Interviewer: A glutamate sits near the end of a helix in our target, a bacterial KR domain-containing protein. The binder is a nanobody, and both chains are numbered sequentially, without an antibody scheme.

The target: MKLKRRVAIVTGGASGIGAATVRRFVAEGATVVLTDLSERGELLAHELAGAGYAVRSSRVDVTRKHEVRELVAAVVLEFDRLDIMVANAGIAQQAVPVESLTSEAWR

The starting nanobody: QVQLVESGGGLVQPGRSLRLSCAASGYTVGIGRFAWYRQAPGKQRELVASITGRGDISYADSVKGRFTISRDNGKNTVYLQMNSLKPEDTAVYYCNVRGGEYWGQGTQVTVSS

Designer: Every structure and outcome here is computed, not measured. Each design is compared with the parent, the best so far. The starting nanobody has no reliable placement on the target.

Interviewer: What do binder swaps Arg33→Lys in CDR1 and Ser58→Asn in CDR2 do?

Designer: They are expected to hurt. Neither version settles on the target, so no contacts explain why.

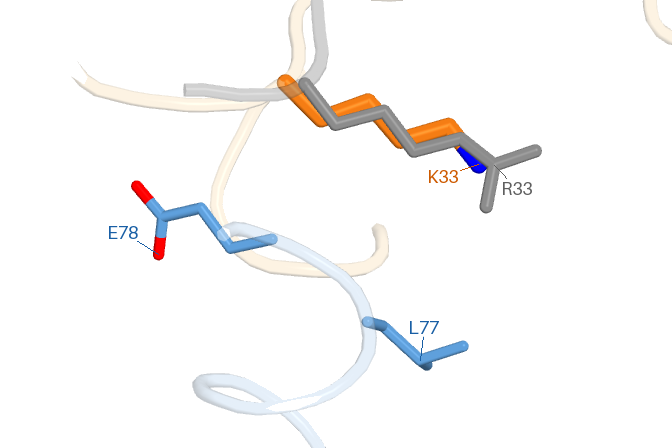
Arg33→Lys with target Leu77 and Glu78, showing the old side chain in gray, the new in orange and the target in blue. The close-ups each come from a single predicted structure, whose polar contacts are dashed; the text follows the consensus of the predictions, so the two can differ.

Interviewer: And Arg54→Ser in CDR2, with Arg98→Val and Tyr102→Leu in CDR3?

Designer: That set is also expected to hurt. It removes two positive charges and an aromatic ring, but with the placement still uncertain, the cause is unclear.

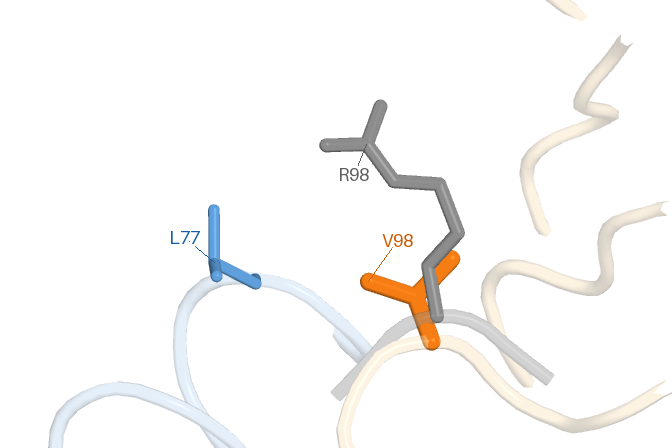
Arg98→Val with target Leu77.

Interviewer: What about Ile31→Leu and Phe34→Met in CDR1, plus Ser58→Asn?

Designer: These are expected to help greatly, and this design becomes the parent. The nanobody now has a defined position, with its Leu31 nestled against target Ala54, Arg56 and Phe79. Leucine plausibly suits that patch of methyl group, arginine stem and aromatic ring. Met34 and Asn58 make no lasting target contact, though they could act indirectly, so the credit stays with all three.

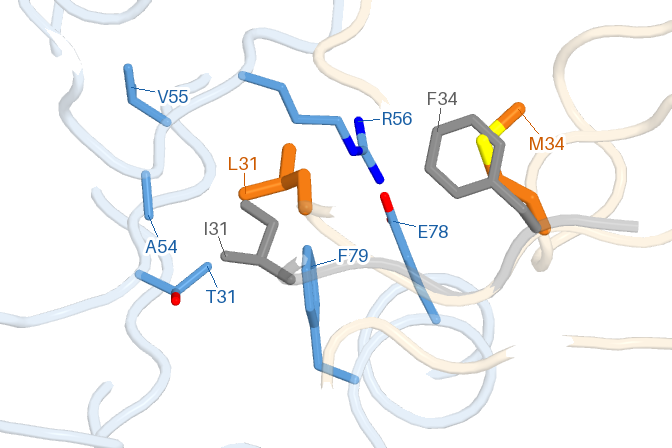
Ile31→Leu and Phe34→Met with target Ala54, Arg56 and Phe79.

Interviewer: How does Arg98→Ala fare?

Designer: It is expected to hurt badly. Binder Arg98 rests against target Glu78, and with alanine the whole placement becomes uncertain. A methyl group probably cannot replace a long, positive side chain beside that acid.

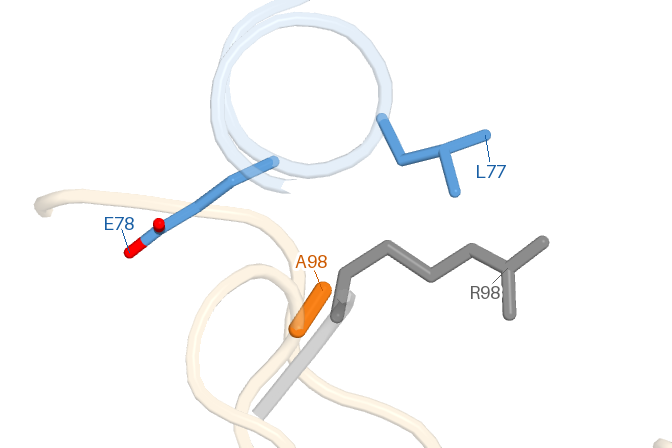
Arg98→Ala laid onto the parent's pose, with target Leu77 and Glu78.

Interviewer: Take Gly32→Tyr in CDR1, with Val97→Thr and Gly99→Ser in CDR3.

Designer: Together they are expected to hurt severely. In the parent, binder Gly32 grazes target Glu78 and Phe79, Val97 grazes Glu78, and Gly99 brushes Ala74 and Leu77. The variant has no dependable pose. Replacing the glycines may crowd the interface or strain the loops, but no swap is isolated.

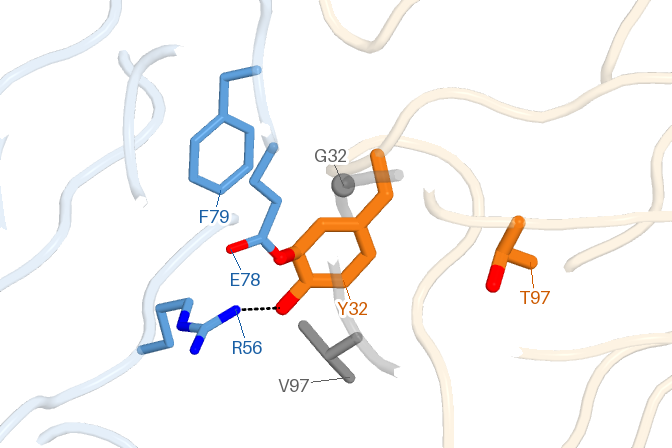
Gly32→Tyr and Val97→Thr with target Arg56, Glu78 and Phe79.

Interviewer: What of Leu31→Val with Thr52→His in CDR2?

Designer: Expect the pair to hurt a great deal. The nanobody no longer sits reliably on the target. Valine may fall short of the patch leucine covers, or histidine may be too bulky where binder Thr52 skims target Asp80.

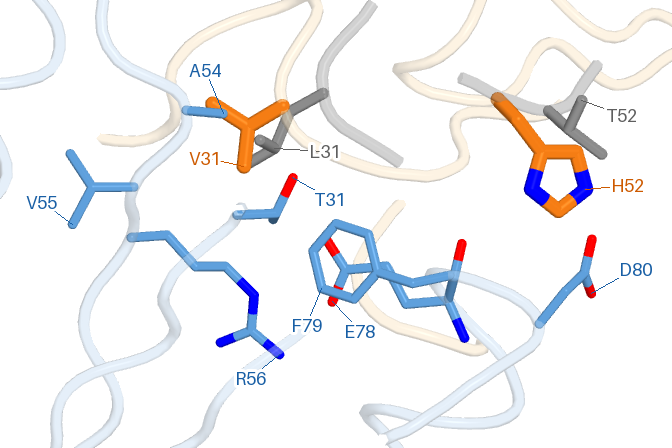
Leu31→Val and Thr52→His with target Ala54, Arg56, Phe79 and Asp80.

Interviewer: And Arg54→Gln alone?

Designer: It is expected to make little difference, so the parent stays. Binder Arg54 has no consistent target contact here, and glutamine only brushes target Arg5. Neither seems to contribute much.

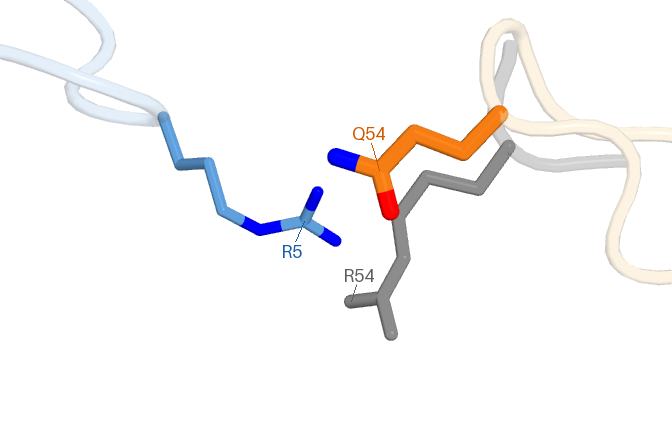
Arg54→Gln with target Arg5.

Interviewer: What happens with Leu31→Tyr?

Designer: This swap is expected to hurt sharply. Leucine's fit against target Ala54, Arg56 and Phe79 gives way to an uncertain placement. Tyrosine's larger, rigid ring and polar hydroxyl probably fit that patch poorly.

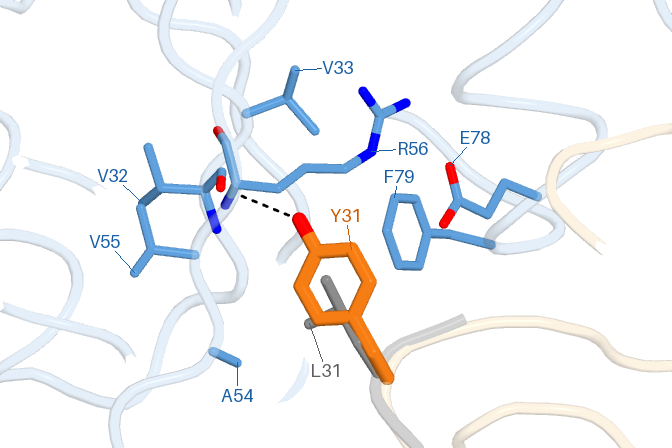
Leu31→Tyr with target Ala54, Arg56 and Phe79.

Interviewer: How about Arg33→Lys with Asp56→Asn in CDR2?

Designer: The pair is expected to help, and gives us a new parent. Like arginine, binder Lys33 lies against target Glu78, shares a backbone-to-backbone hydrogen bond with it, and forms a salt bridge with Asp80. It gives up arginine's hydrogen bond to the backbone of target Leu77, and binder position 56 has no stable contact either way, so contacts don't explain the gain. Removing a negative charge might suit this acidic site, but the swaps can't be separated.

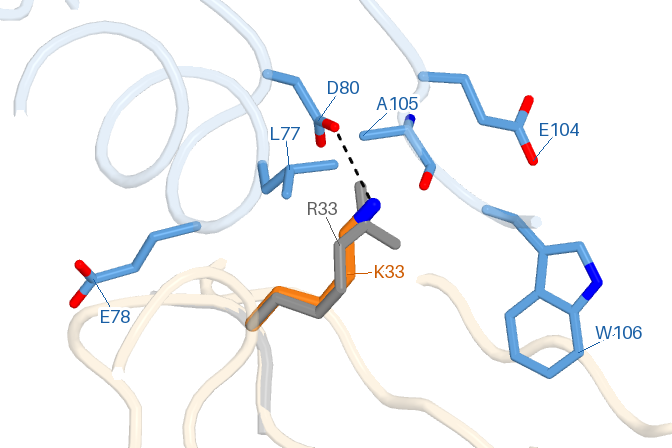
Arg33→Lys with target Leu77, Glu78 and Asp80.

Interviewer: What does Leu31→Asp do?

Designer: It is expected to hurt heavily, leaving no trustworthy pose. Pairing with target Arg56 might seem possible, but aspartate is short and costly to strip of water. It probably cannot replace leucine's nonpolar contact with Ala54, Phe79 and that arginine.

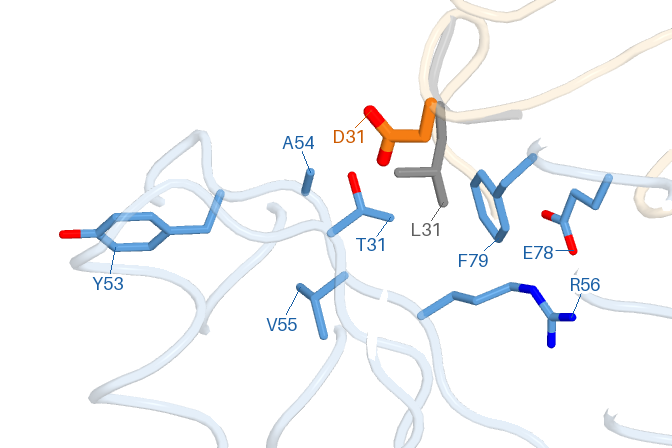
Leu31→Asp laid onto the parent's pose, with target Ala54, Arg56 and Phe79.

Interviewer: Consider Leu31→Ile, Lys33→Arg and Gly99→Ala.

Designer: The combination is expected to hurt badly, and the placement dissolves. Binder Arg33 works in an earlier parent's pose, so suspicion falls more on the other two. Isoleucine branches closer to the backbone than leucine, and alanine adds bulk near target Ala74 and Leu77. Either could spoil the fit.

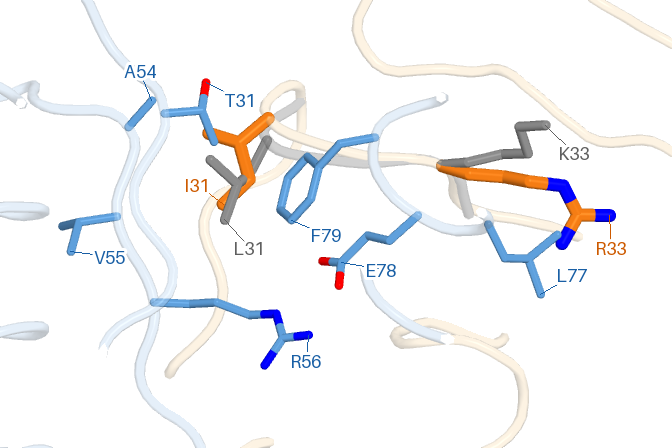
Leu31→Ile and Lys33→Arg with target Ala54, Arg56, Glu78 and Phe79.

Interviewer: And Tyr27→Val in CDR1?

Designer: That one is expected to hurt considerably. Binder Tyr27 leans on target Arg56 and Glu78 and hydrogen-bonds to the glutamate. Valine has neither the broad ring nor the hydroxyl, which likely explains why the nanobody loses its defined position.

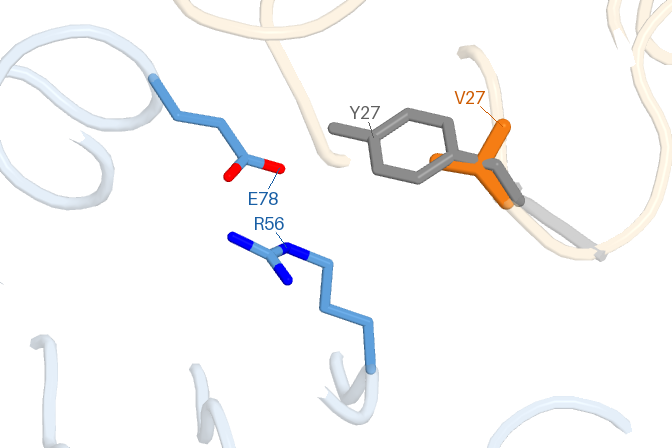
Tyr27→Val laid onto the parent's pose, with target Arg56 and Glu78.

Interviewer: Where does Thr52→Ser lead?

Designer: It is expected to help, and is carried into the parent. Both residues only skim target Asp80, but elsewhere binder Arg98 gains contact with target Leu77. Dropping a methyl group while keeping the hydroxyl may let the nanobody settle a little differently.

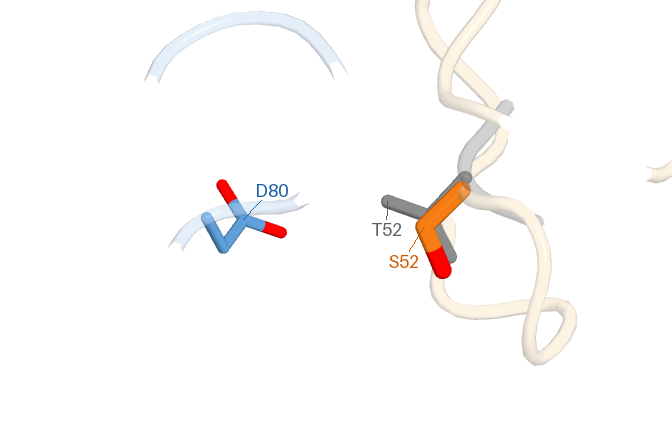
Thr52→Ser with target Asp80.

Interviewer: What about Arg98→Tyr?

Designer: The swap is expected to hurt greatly. Tyrosine still lies against target Leu77, while a contact between binder Arg54 and target Arg5 disappears. Touching Leu77 is apparently not enough. As with alanine, the missing positive charge near target Glu78 may matter.

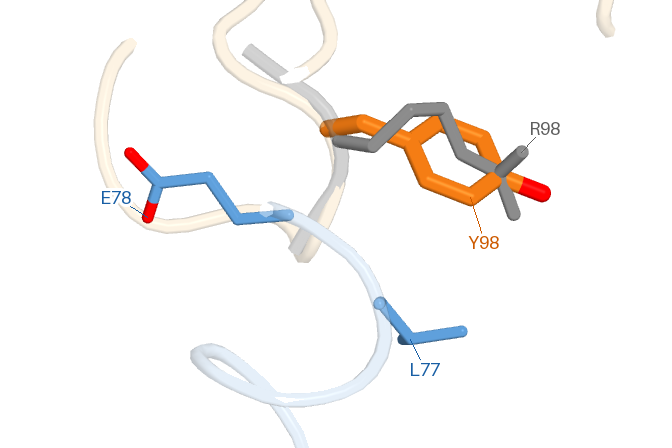
Arg98→Tyr with target Leu77 and Glu78.

Interviewer: And Ser52→Asn?

Designer: Asparagine is expected to hurt. It grazes target Asp80 as serine does, but binder Arg98 loses its contact with target Leu77. That contact is also missing with threonine, suggesting that extra bulk here shifts the fit.

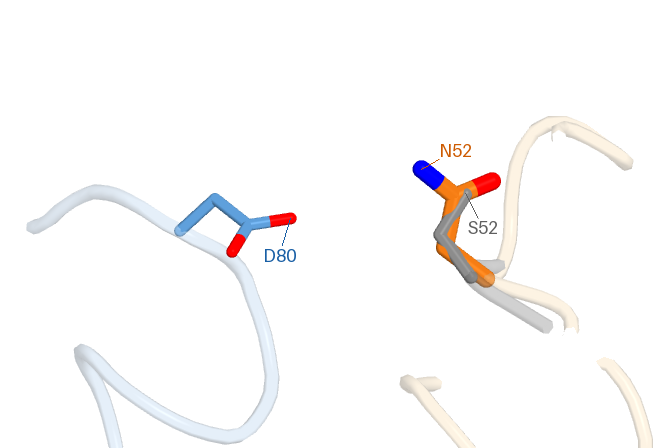
Ser52→Asn with target Asp80.

Interviewer: How do Gly32→Arg, Lys33→Asn and Gly99→Ile fare?

Designer: They are expected to hurt severely, with no credible placement left. Asparagine cannot make binder Lys33's salt bridge to target Asp80, and large side chains replace glycines lying close to the target helix. Any of these could be responsible.

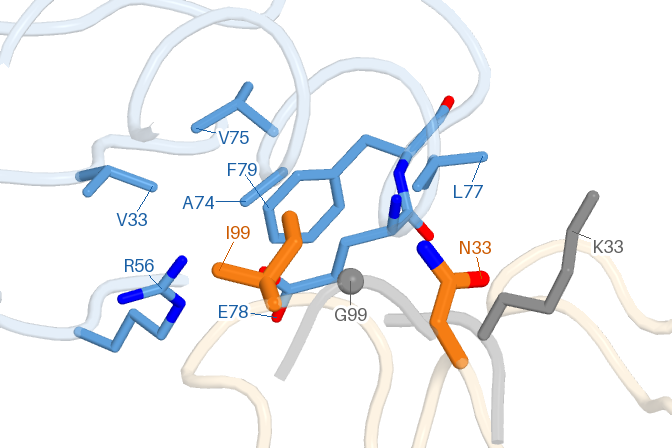
Gly99→Ile and Lys33→Asn laid onto the parent's pose, with target Ala74, Leu77, Glu78 and Phe79.

Interviewer: Which design is best overall?

Designer: The one carrying Ile31→Leu, Arg33→Lys, Phe34→Met, Thr52→Ser, Asp56→Asn and Ser58→Asn. It is predicted to be far better than the start, with a confidently modelled interface.

Its sequence: QVQLVESGGGLVQPGRSLRLSCAASGYTVGLGKMAWYRQAPGKQRELVASISGRGNINYADSVKGRFTISRDNGKNTVYLQMNSLKPEDTAVYYCNVRGGEYWGQGTQVTVSS

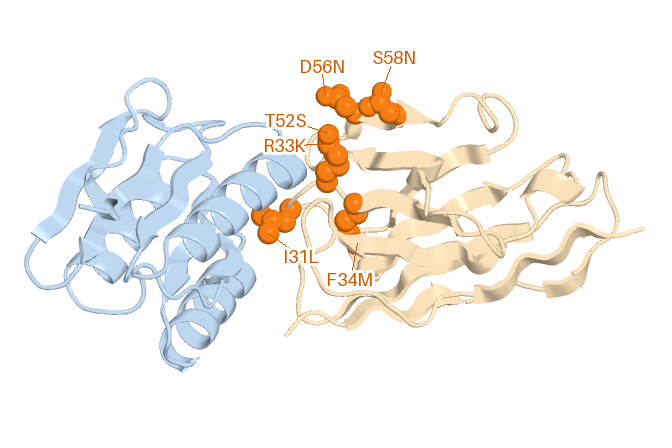
The whole final complex, with the target pale blue, the binder pale orange and side chains that differ from the start as orange spheres.

Interviewer: So what does this target want from a binder?

Designer: The predictions favor surrounding target Glu78, the helix glutamate, with binder Tyr27, Lys33 and Val97. Position 27 suits a ring that can hydrogen-bond, and position 33 a long, positive side chain reaching target Asp80. They favor leucine at binder 31 against target Ala54, Arg56 and Phe79, arginine at 98 beside target Leu77, and a small serine at 52.

They disfavor tyrosine or aspartate at binder 31, valine at 27, alanine or tyrosine at 98, and asparagine at 52. Keeping binder Gly32 and Gly99 looks prudent, though they only ever change alongside other swaps. Like charges remain close at binder Arg54 with target Arg5, and binder Glu101 with target Glu70, but nothing here shows that relieving them would improve predicted binding.